Student: A tryptophan sits in a loop of this site, next to strands that mix hydrophobic and acidic side chains. The target is a SmpA/OmlA domain-containing lipoprotein from Pseudomonadota, and the binder is a nanobody.

Target: MRPIIILCLALVGCSAGARFDKTAWRDADLSGRERAEMLPDFLTRYPLNGRTRTEIIALLGEPTPTDKWVGTEMTYVLGNDGSYMAIDHEWLLIELDQRQKAVSFETVRD

Starting nanobody: QVQLQESGGGLVQAGGSLRLSCAASGRTFSLIRMGWFRQAPGKEREFVAAIRLDYDITKYVDSVKGRFTISRDNSKNTVYLEMNSLKPEDTAVYYCGAMEEPLPLYYRRDRYDYWGQGTQVTVSS

How do they meet?

Tutor: Every structure and outcome here is computed, with no experimental confirmation. Numbering runs sequentially along each chain, without an antibody scheme. That tryptophan is the target's W69, and the binder's L105 in CDR3 rests against it and target L93. The binder's R33, K59 and R111 form salt bridges with the target's glutamates. Each round alters the template, meaning the best nanobody so far, and is compared with it.

Student: What happens in round one, with R33->E + P104->Y?

Tutor: Predicted binding is far weaker, and no reliable pose emerges. In the template, R33 of CDR1 pairs with target E95, while P104 of CDR3 nestles against target L93, E95, S104, F105 and E106. Charge repulsion and crowding by tyrosine are both plausible causes.

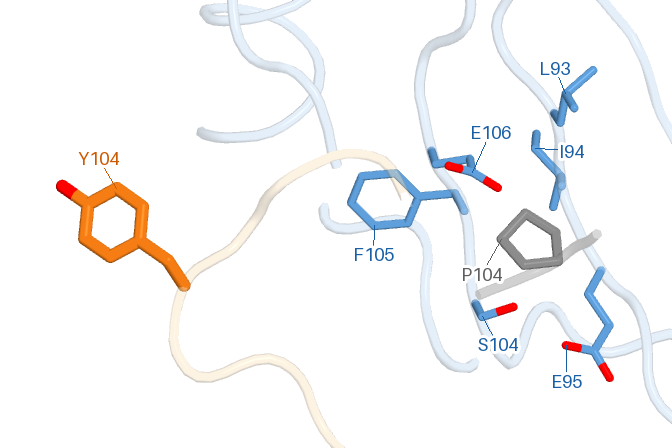
P104->Y laid onto the earlier pose near target L93, E95 and E106, with the old side chain gray, the new one orange and target residues blue. Throughout, dashed lines are the polar contacts of just the one model drawn; the description keeps to bonds found in a majority of the models.

Student: And R33->Y + P104->H?

Tutor: The modelled interface deteriorates. Y33 loses the salt bridge and the pose shifts. H104 hydrogen-bonds to target E106 and reaches target W69 and V108, but leaves E95, S104 and F105. The binder's K59 also loses target E73. The new contacts apparently fail to compensate.

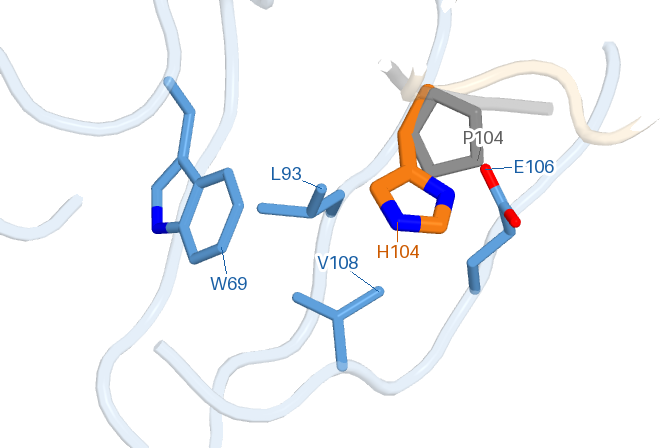
P104->H with the old binder laid onto the new pose, beside target W69, L93, E106 and V108.

Student: Round three tries I57->S + P104->A.

Tutor: This is expected to reduce affinity sharply, and the binder finds no dependable placement. I57 in CDR2 covers target D97 and V103 in the template. Both substitutions remove nonpolar surface, which may leave too little packing.

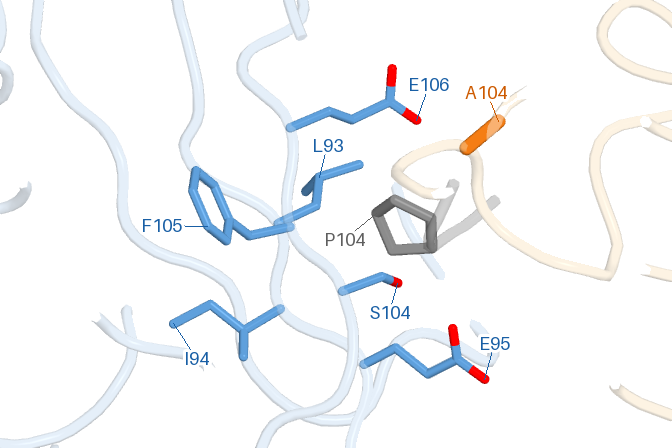
P104->A laid onto the earlier pose, near target L93, E95 and F105.

Student: What about M99->G + P104->V?

Tutor: The pair is predicted to improve binding and becomes the template. V104 keeps most of proline's packing and adds a backbone hydrogen bond to target E106. Valine suits extended strands and has the backbone NH that proline lacks. The binder's R52 gains contacts with target V103 and S104, while K59 releases target E95. Position 99 in CDR3 has no stable contact either way, but glycine could still contribute through loop shape.

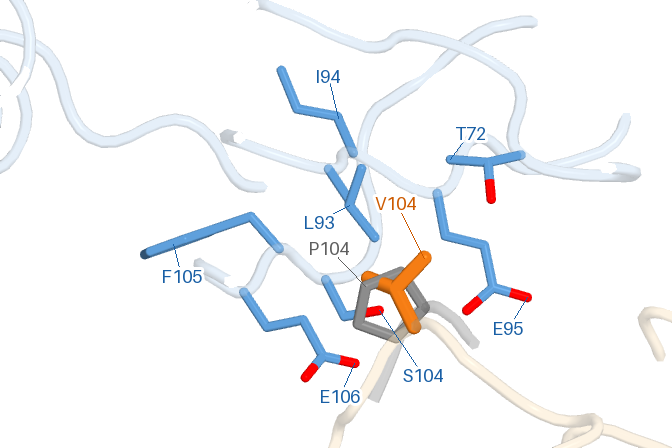
P104->V among target L93, E95, F105 and E106.

Student: Round five is F29->S + P102->N.

Tutor: It is inferior by the score. In CDR3, P102's backbone bond to target S104 gives way to N102 packing on that serine and hydrogen-bonding to the backbone of target V103. The binder's R52 loses its own bond to that backbone. Position 29 in CDR1 has no lasting contact, and the contacts don't clearly explain the decline.

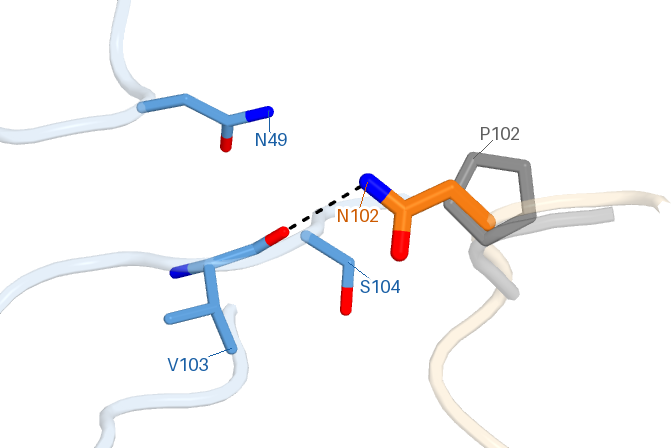
P102->N beside target N49, V103 and S104.

Student: And I32->Y + P102->N + R109->P?

Tutor: Predicted binding is stronger, so all three enter the template. N102 makes the same exchange as before, and the binder's V104 adds packing on target I94. Neither position 32 in CDR1 nor 109 in CDR3 holds the target, before or after. Since N102 appears in both outcomes, the accompanying substitutions probably matter, perhaps by shaping the loops.

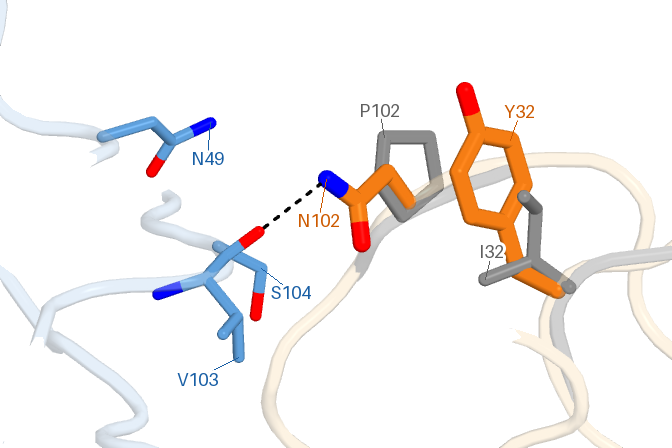
P102->N and I32->Y, with target N49, V103 and S104.

Student: How does G99->M + N102->P + R111->A fare?

Tutor: It is predicted to impair binding. The pose moves, P102 loses asparagine's contacts with target V103 and S104, and A111 cannot keep CDR3's salt bridge to target E106. M99 makes no stable contact. The binder's R52 also leaves target E95 and S104, so several losses could share the blame.

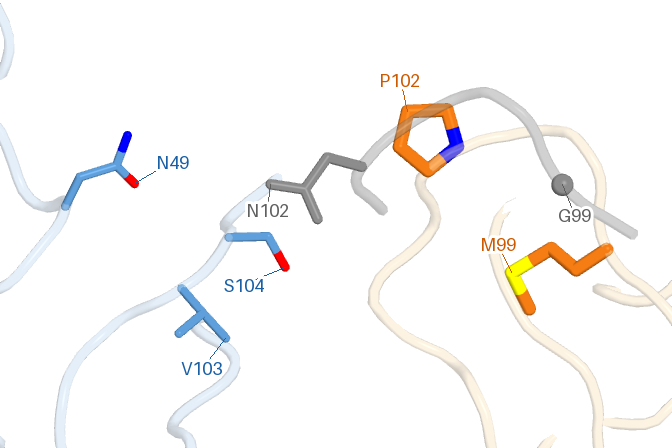
N102->P and G99->M, with target N49, V103 and S104.

Student: Round eight brings Y55->N + N102->L.

Tutor: The modelled interface deteriorates badly. Y55 in CDR2 lies against target V103 in the template, and asparagine loses that contact. L102 still packs on target S104, but its side chain cannot hydrogen-bond to the V103 backbone. Two holds on the same target residue disappear together.

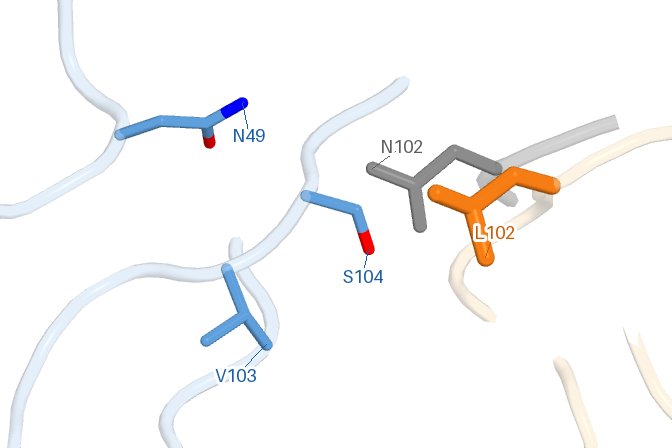
N102->L near target N49, V103 and S104.

Student: What comes of Y55->N + R108->W?

Tutor: Expected affinity falls steeply. In CDR3, W108 packs on target W69, which arginine only grazes. However, N55 again loses target V103, and the binder's N102 loses its contacts despite being unchanged. Aromatic packing at the loop seems unable to offset losses along the strand.

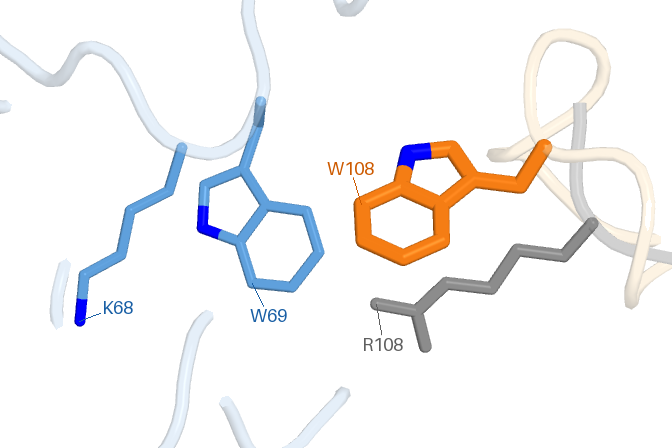
R108->W beside target K68 and W69.

Student: Next is Y107->L + R108->S.

Tutor: That is far inferior by the score. Y107 in CDR3 now only brushes target K68, W69 and V70, whereas leucine packs on V70. S108 loses a faint touch on target W69, and the binder's L105 comes off target L93. These peripheral residues may help position L105, though the contact changes look modest for such a drop.

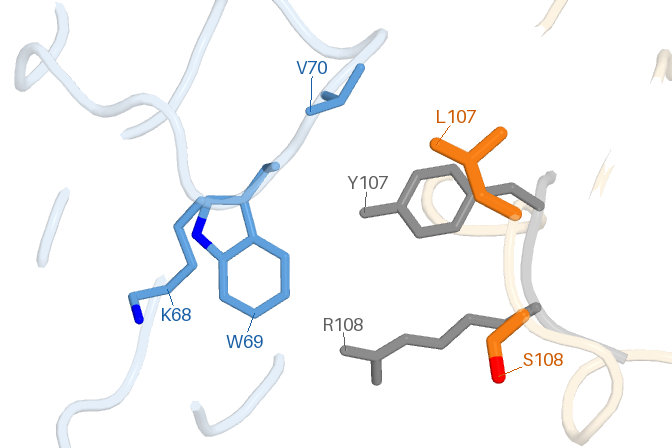
Y107->L and R108->S beside target K68, W69 and V70.

Student: And Y55->K + R111->Y?

Tutor: Predicted binding is much weaker. K55 loses target V103, and neutral Y111 gives up the salt bridge to target E106. The binder's R52 and N102 also lose hydrogen bonds to the target strand. A new bond from binder T58 to target Q98 doesn't rescue it.

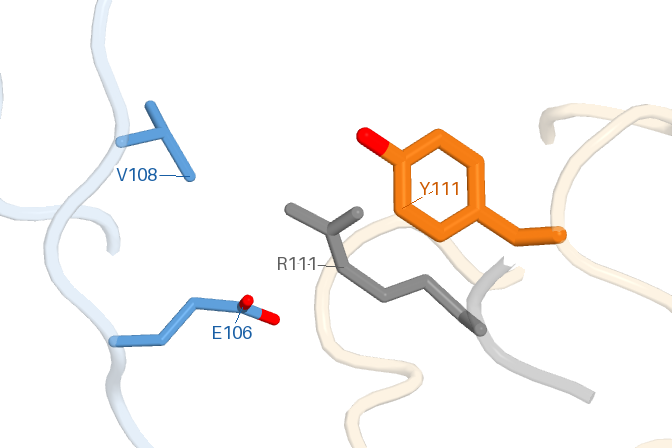
R111->Y near target E106 and V108.

Student: Round twelve is Y55->M + N102->L.

Tutor: It is predicted to impair binding severely. Methionine scarcely reaches target V103, and L102 again keeps the packing on target S104 without the hydrogen bond. A flexible hydrophobic chain may be a poor replacement for a broad ring, though L102 clouds the comparison.

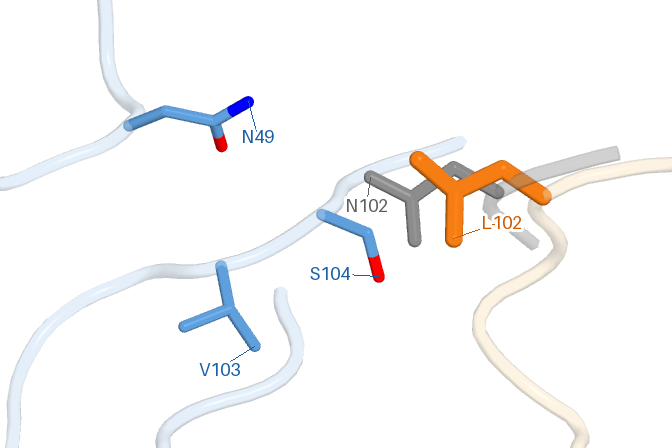
N102->L with target N49, V103 and S104.

Student: What about L103->Y + Y107->R?

Tutor: The modelled interface gets much worse. The binder's L103 in CDR3 packs on target E106, while tyrosine only skims E95 and E106. R107 trades its predecessor's faint loop contacts for packing on target G71, but the binder's Y55 loses target V103 and R52 loses target E95 and S104. The disturbance thus appears to spread to CDR2.

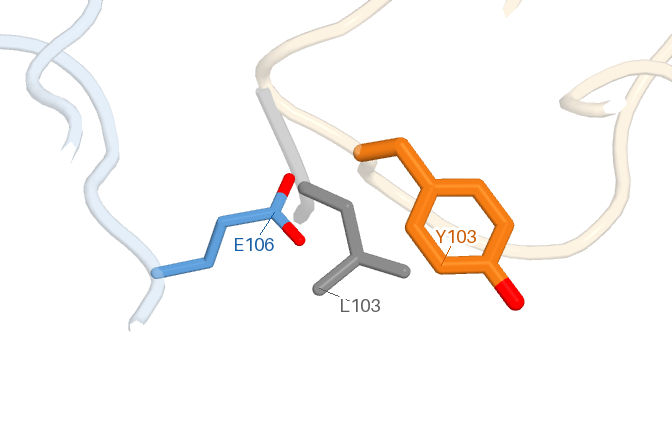
L103->Y beside target E106.

Student: How about Y55->E + Y106->L?

Tutor: This is expected to reduce affinity greatly. E55 still packs on target V103, but brings a negative charge close to target D97, which probably repels it. In CDR3, L106 loses tyrosine's light contact with target V70 and G71. The salt bridge from binder R33 to target E95 goes too.

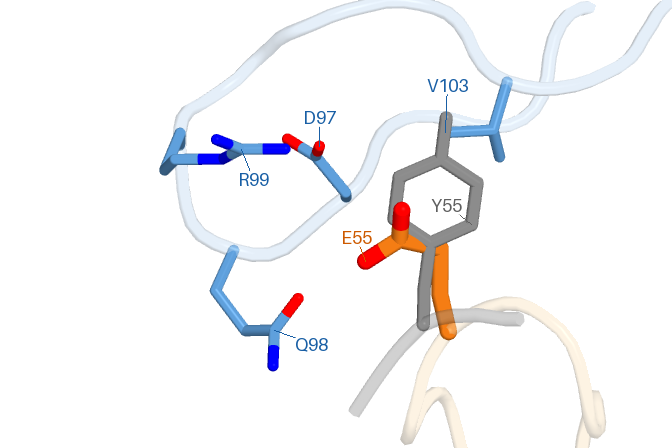
Y55->E among target D97, Q98, R99 and V103.

Student: Round fifteen tries Y55->L + Y106->F.

Tutor: Predicted binding weakens markedly. L55 hardly meets target V103, and F106, lacking tyrosine's hydroxyl, only grazes target G71. The binder's R52 loses its bond to target S104, and N102 loses both its contacts. Hydrophobicity alone seems insufficient at 55, although F106 may share responsibility.

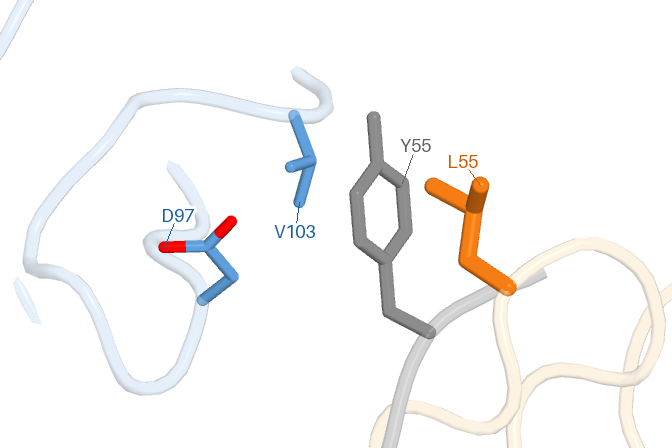
Y55->L near target D97 and V103.

Student: And F29->S + E101->R?

Tutor: These are expected to enhance affinity, and both join the template. Neither position has a stable target contact before or after, so contacts offer no explanation. Replacing a negative charge with a positive one in CDR3 might suit this acidic site. S29 also appears in round five's decline, but neither substitution is tested alone.

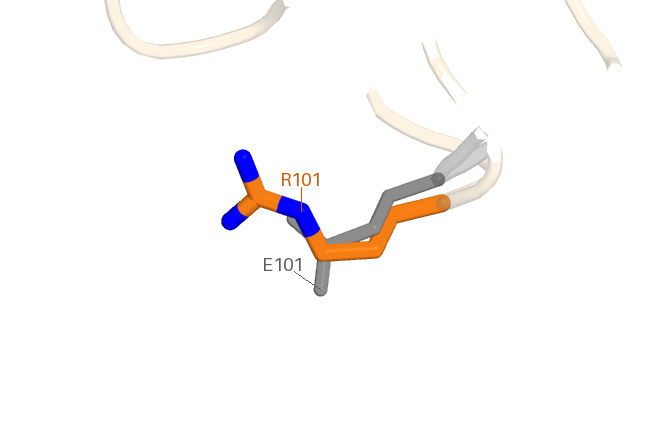
E101->R, with no target residue near enough to be drawn.

Student: What does Y55->V + L105->F + R111->A do?

Tutor: It is much inferior by the score, with no trustworthy pose. Three template contacts are disturbed at once: Y55 on target V103, L105 on target W69 and L93, and R111 with target E106. Phenylalanine might crowd its space, but its effect cannot be separated from the others.

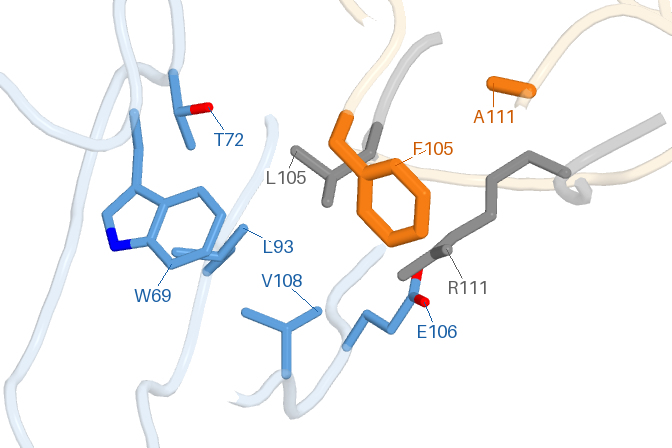
L105->F and R111->A, with target W69, L93, E106 and V108.

Student: And N102->H + Y107->R?

Tutor: The modelled interface deteriorates substantially. H102 keeps neither of asparagine's contacts, while R107 again settles on target G71. The binder's L103 and R52 lose their bonds to target S104, and Y55 leaves target V103. Histidine can hydrogen-bond, but its ring may fit poorly where the small amide sits.

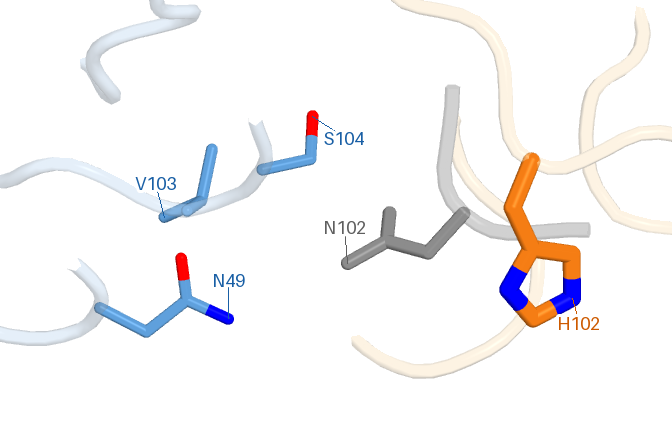
N102->H beside target N49, V103 and S104.

Student: Which design is best overall?

Tutor: The template from round sixteen, carrying F29->S + I32->Y + M99->G + E101->R + P102->N + P104->V + R109->P. Its predicted binding is far stronger than the start's, and its interface is modelled with confidence.

Final nanobody: QVQLQESGGGLVQAGGSLRLSCAASGRTSSLYRMGWFRQAPGKEREFVAAIRLDYDITKYVDSVKGRFTISRDNSKNTVYLEMNSLKPEDTAVYYCGAGERNLVLYYRPDRYDYWGQGTQVTVSS

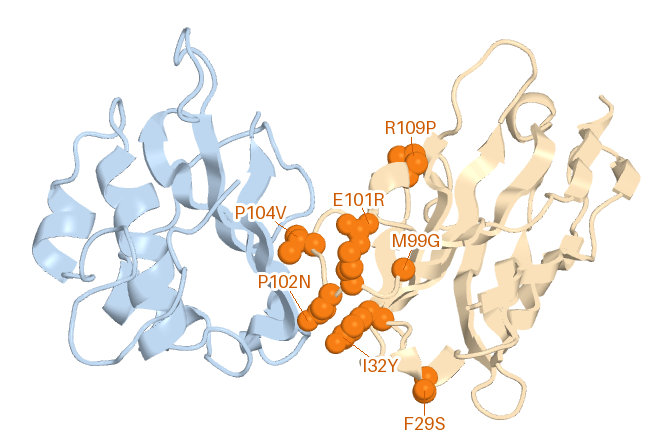
The whole final complex, target pale blue and binder pale orange, with side chains that differ from the start as orange spheres.

Student: So what does this target want from a binder?

Tutor: The predictions favor a CDR3 that lies along the target strand from V103 to E106. Binder N102 offers a small polar side chain, while L103, V104 and L105 combine backbone hydrogen bonds with aliphatic packing, the last two covering target L93 and L105 reaching W69. At binder position 104, compact valine appears in better designs than alanine or the aromatic rings do.

They also favor positive charges facing the target's glutamates: binder R33 and R52 at E95, K59 at E73, and R111 at E106. In CDR2, they favor I57 against target D97 and tyrosine at 55 against target V103. Every design replacing that tyrosine fares far worse, although each carries other substitutions too.

By these predictions, avoid acidic side chains near target E95 or D97, bulkier residues at binder positions 102 to 105, and gaining contacts on the target's W69 loop at the expense of its strands.